A binder for this site had to cover a largely helical surface where aliphatic and aromatic side chains lay among acidic and basic ones, burying the greasy parts without leaving polar groups short of partners. The target was an HPt domain-containing protein from Chitinophaga.

Target sequence: MNQDPVFEFSEYFDNTFLLELYQNDIDYALDIFEITLSHYPTVLAELQVSVLENNWEEAILFAHRLKSGIRGLGFTQQANKLGHLHKLITIENAKDTPVINKLCHEIQFSLLSAIPIVRNEMNRMRLYLGMH

Starting binder, a miniprotein of 85 residues: NLEAIRERFKEILSKLWEIIDIKAAAKIRRLFKEFLAEDEEAGLEDSITEEEFFELLIEKLKGQDDEFKEYVEEFIDVYKEVAKE

Predicted structure:
């Protein structure tokens, strides 16, 4: 019956997963979003370069790092695409380079376009924390 | 002292971002908050140094299950690196 206000992540995020992960510890969620945003554009650029240069050892390292961080933002579909990219390189031995390059480009575009969405969500978290 | 401990912990998490799984980081964060609350309840916040706090926290983390132990070793390594500054 009594309501403590609960933060709800906006429609762009996997709210169920984020609530399970952070358990309404919004201070922590904000810290992780800040840390992730400070890293992921650079790691994404490094992944793109690695794929373009067929440096598969580095590409799988960067894809793995991105996957964990992007999942922590609640971008579940993009994390799954990074997992698919990783499998194309490892299990399929980078056999189909045009498919790998296309998927990498799609991931790059999507995650770069998401930067302002992440910033806006961080502002929403800051407002919530200031109210409580 | 509490502010410095919180800032040190955030620094450790930032360095761990590239190393450990996000769910493991969340568990370490929960244990940190529990330990911090226990120290405040016991009135230890003025009598404990930052170094003493983290040494005791590490012992609490080591008491976790076997699946978690490798993440605790990463935490220890990062703490030692950060503490040298």
């Amino acid at each position: 019956m009594n309501q403590d206000p609960v933060f709800e992540f906006s429609e762009y995020f996997d709210n169920t997963f984020l609530l399970e992960l952070y358990q309404n510890d919004i201070d922590y969620a904000l810290d992780i979003f800040e840390i992730t945003l400070s890293h992921y554009p650079t790691v994404l650029a490094e992944l793109q370069v690695s794929v373009l240069e067929n440096n598969w050892e580095e590409a799988i390292l960067f894809a793995h790092r991105l996957k964990s961080g992007i999942r922590g933002l609640g971008f579940t579909q993009q994390a799954n695409k990074l997992g698919h990219l990783h499998k194309l390189i490892t299990i399929e031995n980078a056999k189909d380079t045009p498919v790998i390059n296309k998927l990498c480009h799609e991931i790059q575009f999507s995650l770069l376009s998401a930067i302002p969405i992440v910033r806006n969500e961080m502002n929403r978290m800051r407002l919530y924390l200031g109210m409580h | 002292n509490l502010e410095a401990i919180r800032e040190r912990f955030k620094e450790i998490l930032s360095k761990l971002w590239e190393i450990i799984d996000i769910k493991a980081a969340a568990k370490i964060r929960r244990l940190f908050k529990e330990f911090l609350a226990e120290d405040e309840e016991a009135g230890l916040e003025d009598s404990i140094t930052e170094e003493e706090f983290f040494e005791l926290l590490i012992e609490k983390l080591k008491g976790q299950d076997d699946e978690f132990k490798e993440y605790v070793e990463e935490f220890i390594d990062v703490y030692k690196e950060v503490a040298k500054e």

All structures and binding effects here were model predictions, and experiments might show something different. Each trial was compared with the incumbent, the best design up to that point.

## Trial 1: Ala25Lys

Lysine replaced the binder's Ala25, a second-helix residue that grazed target Tyr28. The predicted effect was neutral, so the change was not kept. Lys25 made a backbone hydrogen bond to Tyr28, and binder Asp21 gained a salt bridge to target Arg71. A lost hydrogen bond from binder Ile22 to target Ser68, and the approach of binder Lys23 to the like-charged Arg71, may have offset these gains.

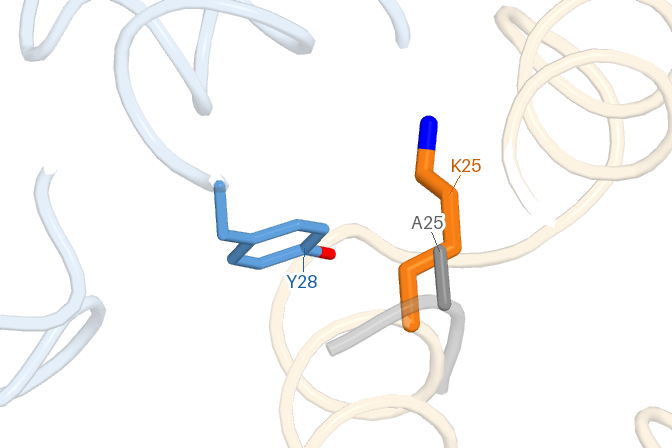
Ala25Lys beside target Tyr28, with the old side chain gray, the new one orange and target residues blue. Only one of the repeated predictions is pictured each time, with dashes for its possible hydrogen bonds; only those that persist from model to model count as bonds in the text.

## Trial 2: Ala26Asp and Lys33Arg

In the binder's second helix, Ala26 had a backbone hydrogen bond to target Tyr28, and Lys33 had a salt bridge to target Asp25. Changing them to aspartate and arginine had a negative predicted effect. No reliable bound arrangement emerged, and neither change could be blamed individually.

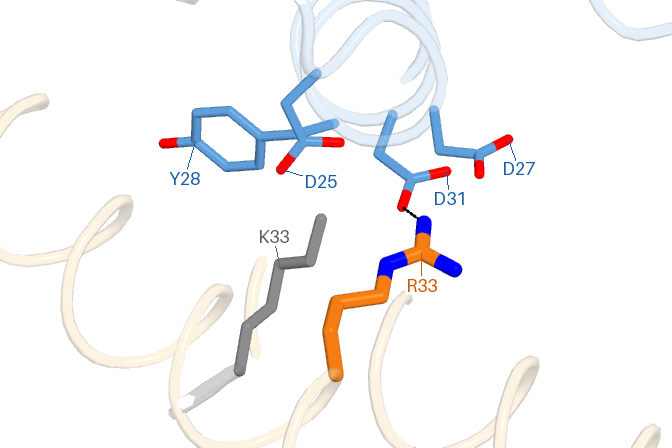
Lys33Arg with target Asp25, Asp27, Tyr28 and Asp31.

## Trial 3: Ile22Val

Binder Ile22, in the second helix, rested against target Ile32 and made a backbone hydrogen bond to Ser68. Shortening it to valine gave a positive predicted effect and a new incumbent. Val22 kept the hydrogen bond but lay against target Leu21 and Gly72, suggesting that the smaller branched side chain settled more comfortably there.

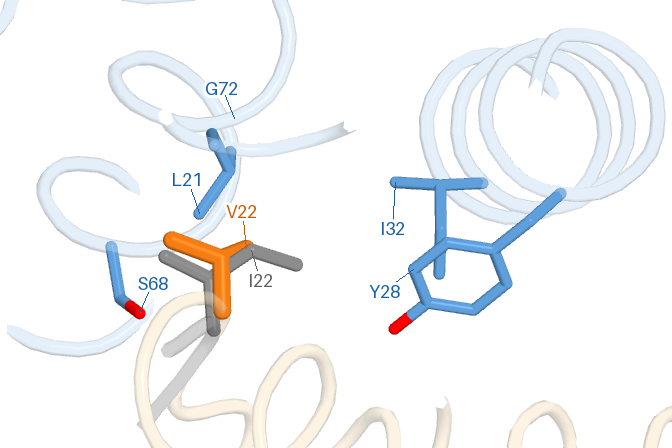
Ile22Val among target Leu21, Tyr28, Ile32, Ser68 and Gly72.

## Trial 4: Arg29Phe

Phenylalanine replaced the binder's second-helix Arg29, which paired with target Asp25 and leaned on Tyr28. The predicted effect was strongly negative, and the binder could not be placed with confidence. An aromatic ring might suit a neighboring tyrosine, but it could not supply the salt bridge, a likely reason for the loss.

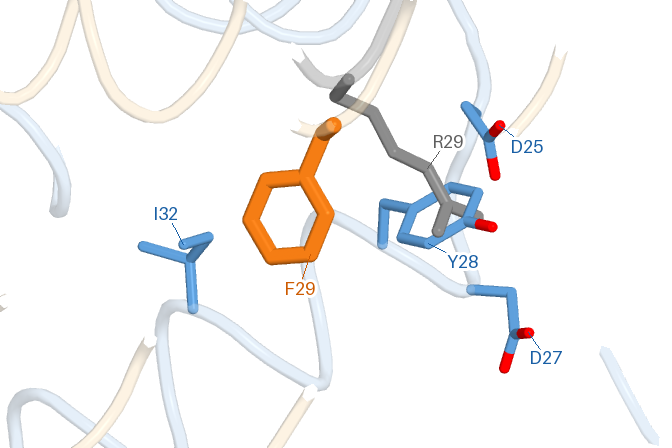
Arg29Phe near target Asp25, Asp27, Tyr28 and Ile32.

## Trial 5: Glu18Gln

Glu18, in the binder loop between the first two helices, lay against target Arg65 in the incumbent. For glutamine, its uncharged counterpart, the predicted effect was negative. Gln18 still touched Arg65 and made hydrogen bonds to both it and target His39, so the contacts did not explain the result.

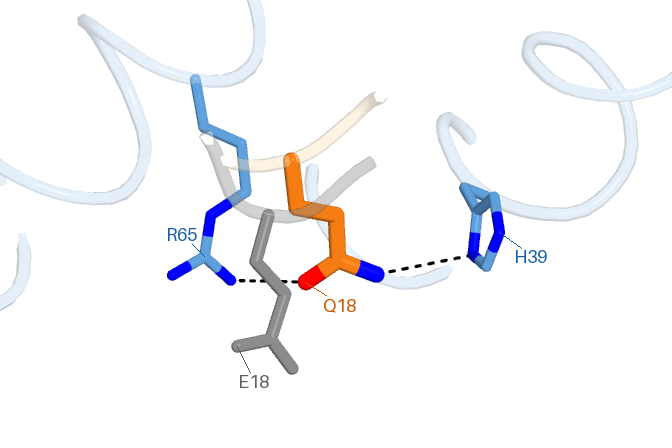
Glu18Gln with target His39 and Arg65.

## Trial 6: Trp17Leu and Arg30Tyr

The binder's loop residue Trp17 covered target Ile35, Thr36, His39 and Gly69, while Arg30 in the second helix touched target Gln23 and hydrogen-bonded to the Leu21 backbone. Together, leucine and tyrosine produced a large negative predicted effect, with no dependable model of the complex. Losing the broad indole ring was a plausible cause, though the two changes were not separated.

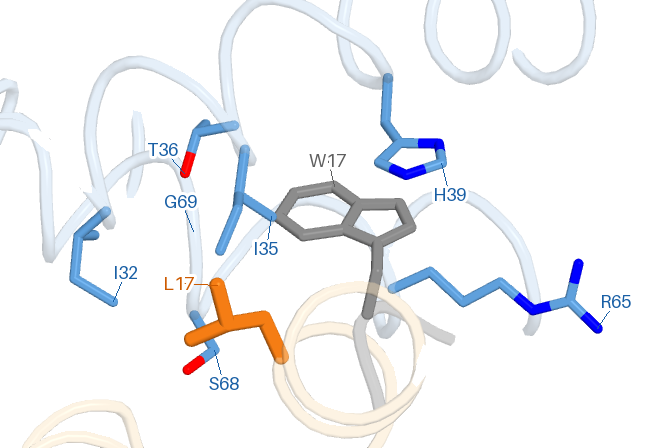
Trp17Leu amid target Ile35, Thr36, His39, Arg65 and Gly69.

## Trial 7: Ala25Tyr

Binder Ala25, whose backbone now hydrogen-bonded to target Tyr28, became tyrosine. The predicted effect was sharply negative, leaving the binder's position uncertain. Since flexible lysine had been tolerated, the trouble probably lay in fitting a wide, rigid ring beside Tyr28.

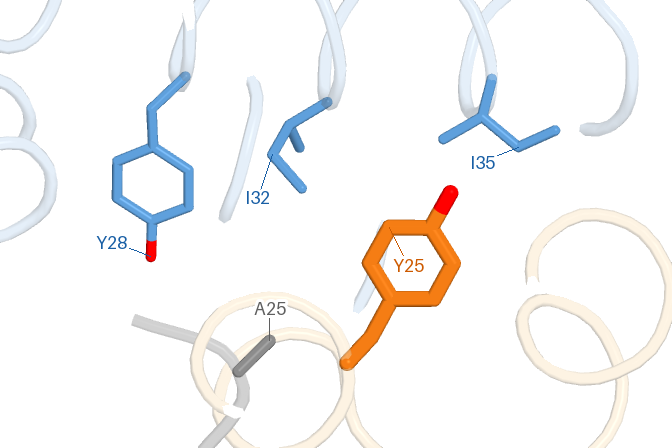
Ala25Tyr near target Tyr28, Ile32 and Ile35.

## Trial 8: Ala25Leu and Ala26Ser

Both binder alanines made backbone hydrogen bonds to target Tyr28, and Ala26 also touched target Leu21. With leucine and serine in their places, the predicted effect was positive, and both were carried forward. The backbone bonds survived, while Ser26 added packing and another hydrogen bond to Tyr28. A small hydroxyl plausibly suited this spot, but Leu25 may have contributed too.

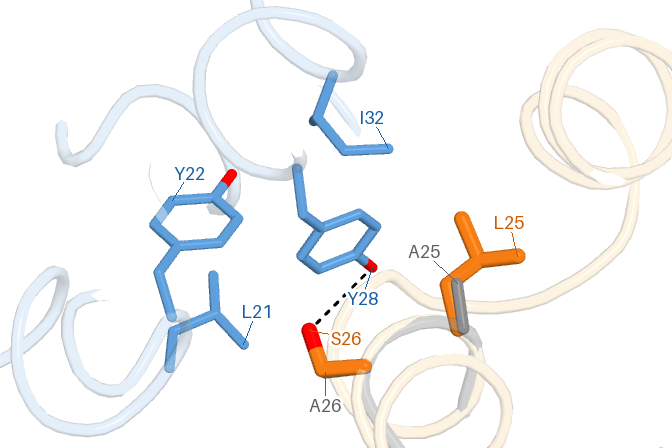
Ala25Leu and Ala26Ser with target Leu21, Tyr22, Tyr28 and Ile32.

## Trial 9: Lys10Gln, Asp21Glu and Arg29His

The binder's first-helix Lys10 formed salt bridges with target Asp31 and Glu34, its loop residue Asp21 brushed target Ser68, and its Arg29 engaged target Asp25 and Tyr28. Changing them to glutamine, glutamate and histidine had a strongly negative predicted effect. No trustworthy complex resulted. Removing two positive charges that faced target acids probably mattered, although the individual shares were unknown.

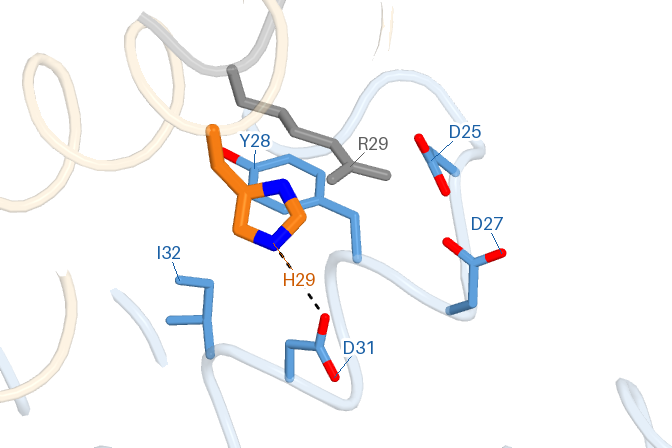
Arg29His near target Asp25, Asp27, Tyr28 and Asp31.

## Trial 10: Val22Leu

Leucine replaced binder Val22, which nestled against target Leu21 and Gly72 and kept a backbone hydrogen bond to Ser68. A large negative predicted effect followed, with no convincing placement of the binder. As valine had also outdone isoleucine, this position seemed to prefer a compact side chain branched close to the backbone.

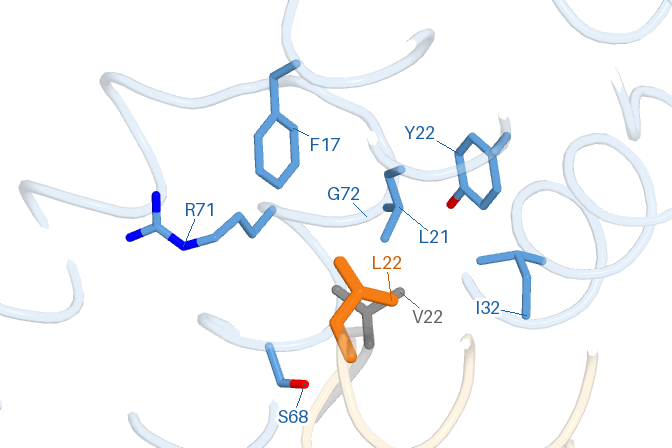
Val22Leu among target Phe17, Leu21, Ser68, Arg71 and Gly72.

## Trial 11: Glu18Gly

Binder Glu18, at this point in a salt bridge with target Arg65, was reduced to glycine. The predicted effect was positive, and this design became the incumbent. Gly18 only skimmed target Arg65, Ser68 and Gly69, and binder Val22 lost its bond to Ser68. However, binder Ser14 gained hydrogen bonds to target His39, and Trp17 reached target Tyr40. Glycine may have given the loop room or flexibility that neither glutamate nor glutamine allowed.

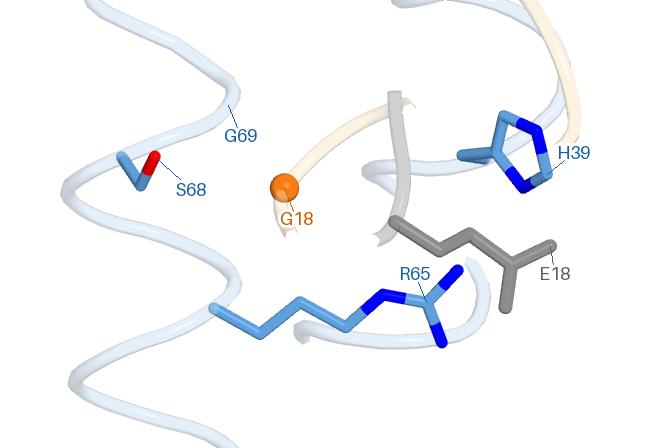
Glu18Gly with target His39, Arg65, Ser68 and Gly69.

## Trial 12: Trp17Met, Asp21Glu and Leu25Gln

Binder Trp17 now spanned target Ile35, Thr36, His39, Tyr40, Val43, Arg65 and Gly69. Binder Asp21 paired with target Arg71, and the backbone of Leu25 bonded to target Tyr28. Substituting methionine, glutamate and glutamine, respectively, made the predicted effect strongly negative. The bound arrangement became uncertain. Methionine lacked the indole's flat surface and hydrogen-bond donor, but the other changes could also have been responsible.

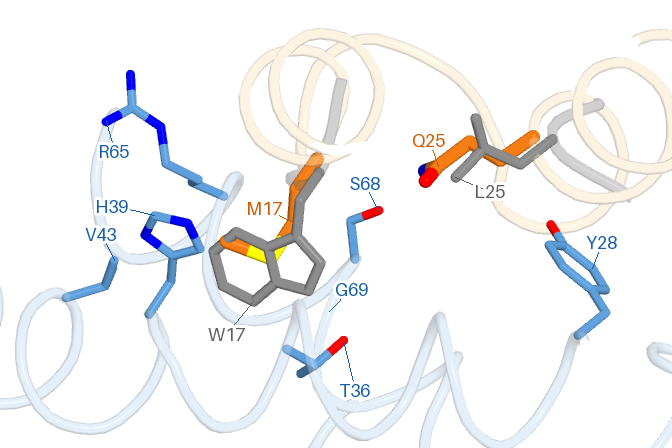
Trp17Met and Leu25Gln with target Tyr28, Thr36, His39, Val43, Arg65 and Gly69.

## Trial 13: Ser14Asp, Phe35Val and Ala37Lys

Ser14, in the binder's first helix, touched target Ile35 and hydrogen-bonded to His39, whereas binder Phe35 and Ala37 in the second helix had no lasting target contact. For aspartate, valine and lysine at these positions, the predicted effect was positive, and all three joined the incumbent. Asp14 kept the Ile35 contact and a hydrogen bond to His39, while the other two stayed off the interface. A carboxylate could be a good partner for histidine, but no single change could be credited.

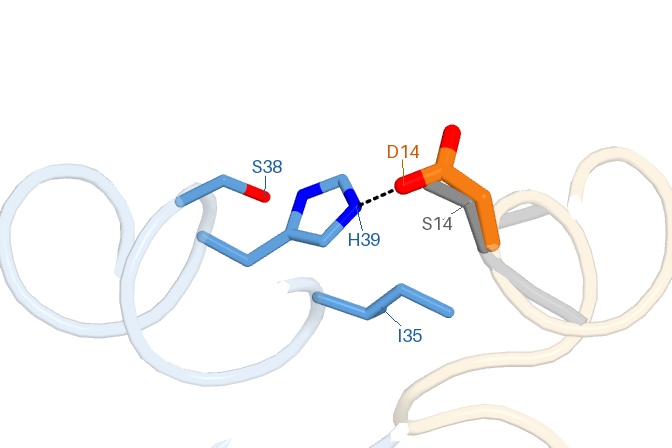
Ser14Asp beside target Ile35, Ser38 and His39.

## Trial 14: Asp39Ala, Lys60Arg and Lys84Ala

These changes involved the binder's second helix, third helix and tail, at residues with no persistent target contact. Their combined predicted effect was negative. The replacements also stayed clear of the target, and although binder Leu13 gained packing against target Ile32 and Ile35, the contacts offered no explanation for the loss.

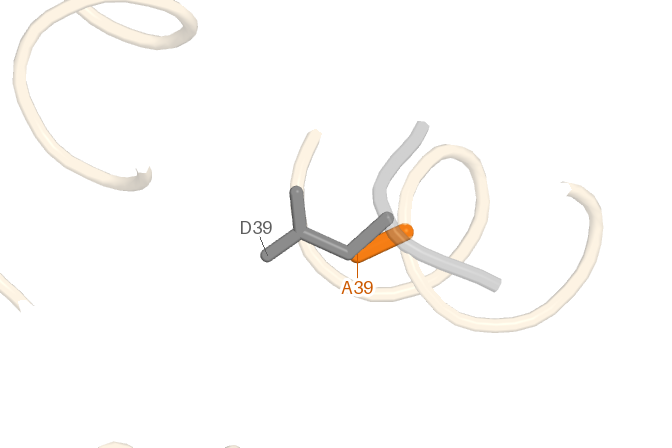
Asp39Ala, with no target residue close enough to be drawn.

## Trial 15: Ile5Val and Ile20Val

Two binder isoleucines became valines: Ile5 in the first helix, away from the interface, and Ile20 in the loop, brushing target Ser68. The predicted effect was negligible, so the incumbent stayed. Val20 still brushed Ser68, and binder Ser26 lost its packing on target Tyr28. Neither deleted methyl group seemed important.

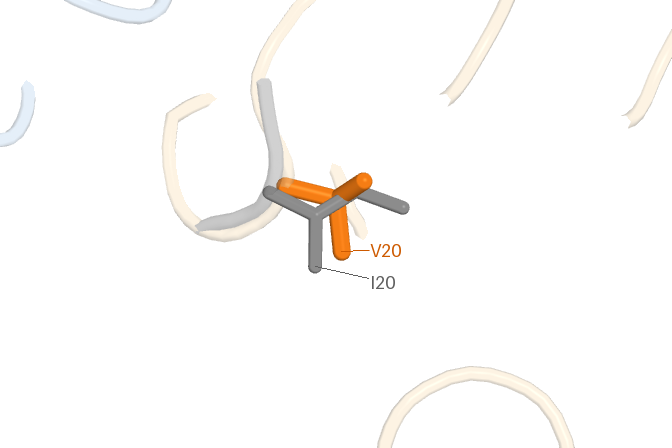
Ile20Val, with no target residue near enough to be shown.

## Trial 16: Asp21Pro

Proline replaced the binder's loop residue Asp21, which in this incumbent only grazed target Ser68. The predicted effect came out negative. Pro21 grazed the same residue, and binder Phe9 and Leu13 gained packing contacts. The contacts left the loss unexplained, though proline may have restricted the loop unfavorably.

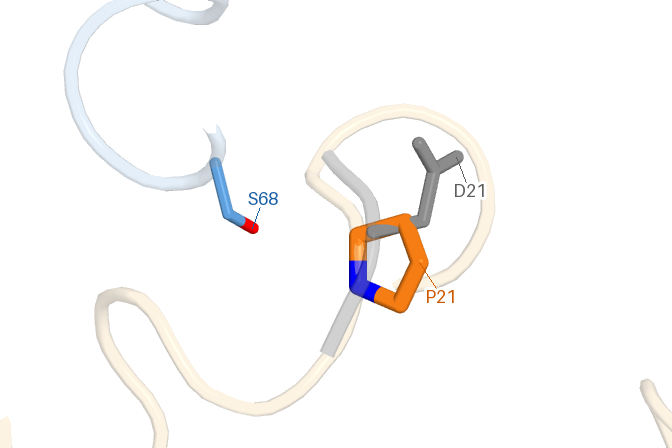
Asp21Pro near target Ser68.

## Trial 17: Lys60Arg

Binder Lys60, in the third helix and without a steady target partner, was changed to arginine alone. The predicted effect was neutral, and the change was dropped. Arg60 kept the charge and remained off the interface. This suggested that the loss in trial 14 came from the alanine changes or from the combination.

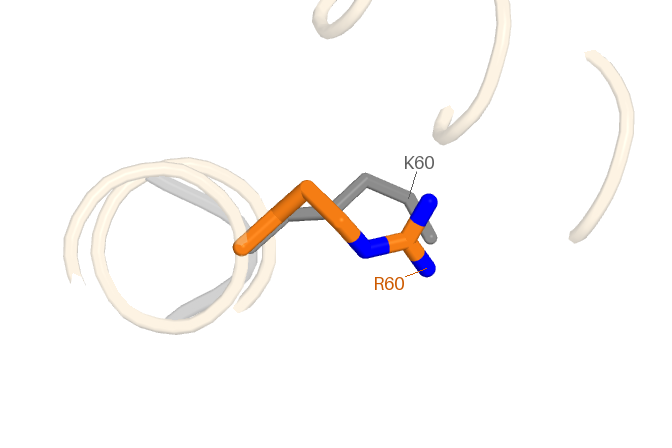
Lys60Arg, with no target residue within drawing range.

## Trial 18: Ala4Glu and Lys23Glu

Glutamate replaced both the binder's first-helix Ala4, which had no regular target contact, and its second-helix Lys23, which lightly touched target Phe17 and Leu21. The pair had a large negative predicted effect. Yet Glu23 packed against both residues and formed a salt bridge with target Arg71, while Glu4 stayed away. These contacts did not account for the outcome, and neither change was isolated.

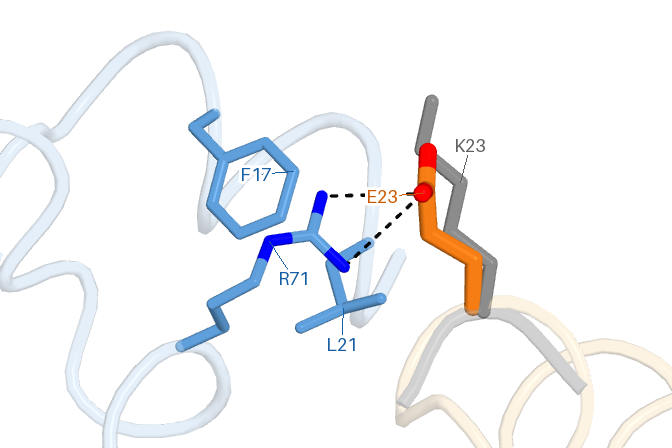
Lys23Glu with target Phe17, Leu21 and Arg71.

## Trial 19: Arg29Val

Binder Arg29, still paired with target Asp25 and resting on Tyr28, became valine. Here the predicted effect was strongly negative. Val29 still touched Tyr28, but the salt bridge vanished, as did packing by binder Lys10, Leu13 and Asp14. Together with the phenylalanine result, this suggested that hydrophobic contact could not replace arginine's reach and charge.

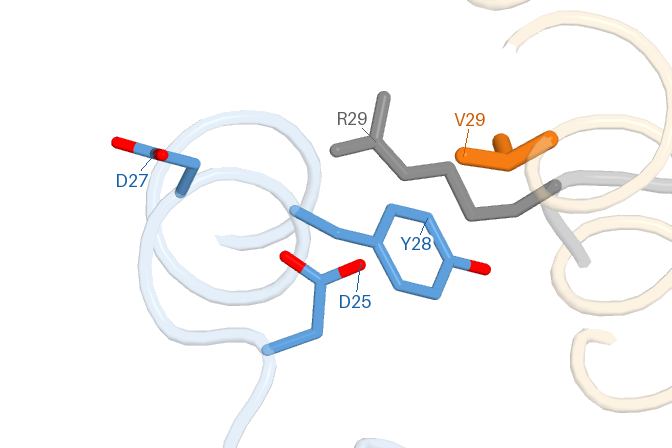
Arg29Val near target Asp25, Asp27 and Tyr28.

## The final design and the target's preferences

The best design came from trial 13 and carried Ser14Asp, Glu18Gly, Ile22Val, Ala25Leu, Ala26Ser, Phe35Val and Ala37Lys. Its predicted binding was far better than the starting design's, with a confidently modelled interface.

Final sequence: NLEAIRERFKEILDKLWGIIDVKALSKIRRLFKEVLKEDEEAGLEDSITEEEFFELLIEKLKGQDDEFKEYVEEFIDVYKEVAKE

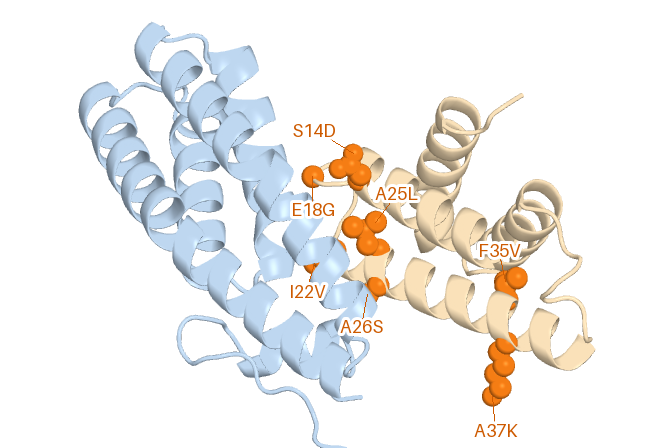
The final complex, with the target pale blue, the binder pale orange and the side chains that differ from the start as orange spheres.

The predictions favored positive binder side chains along the target's acidic edge: Lys10 facing Asp31 and Glu34, and Arg29 and Lys33 facing Asp25. Arg29 had the clearest support from single changes. They also favored keeping binder Trp17 spread over the patch around target Ile35, Thr36, His39 and Gly69, although it was never changed alone.

Elsewhere the favored binder side chains were mostly small: glycine at 18, valine at 22 against target Leu21, Arg71 and Gly72, and, from combined changes, aspartate at 14 beside target His39 and serine at 26 beside Tyr28. Binder Leu13 and the backbone of Leu25 completed the hold on Tyr28. The predictions argued against hydrophobic residues at binder position 29, leucine at 22, tyrosine at 25, glutamine at 18 and proline at 21, and against assuming that an extra hydrogen bond or salt bridge meant a better design.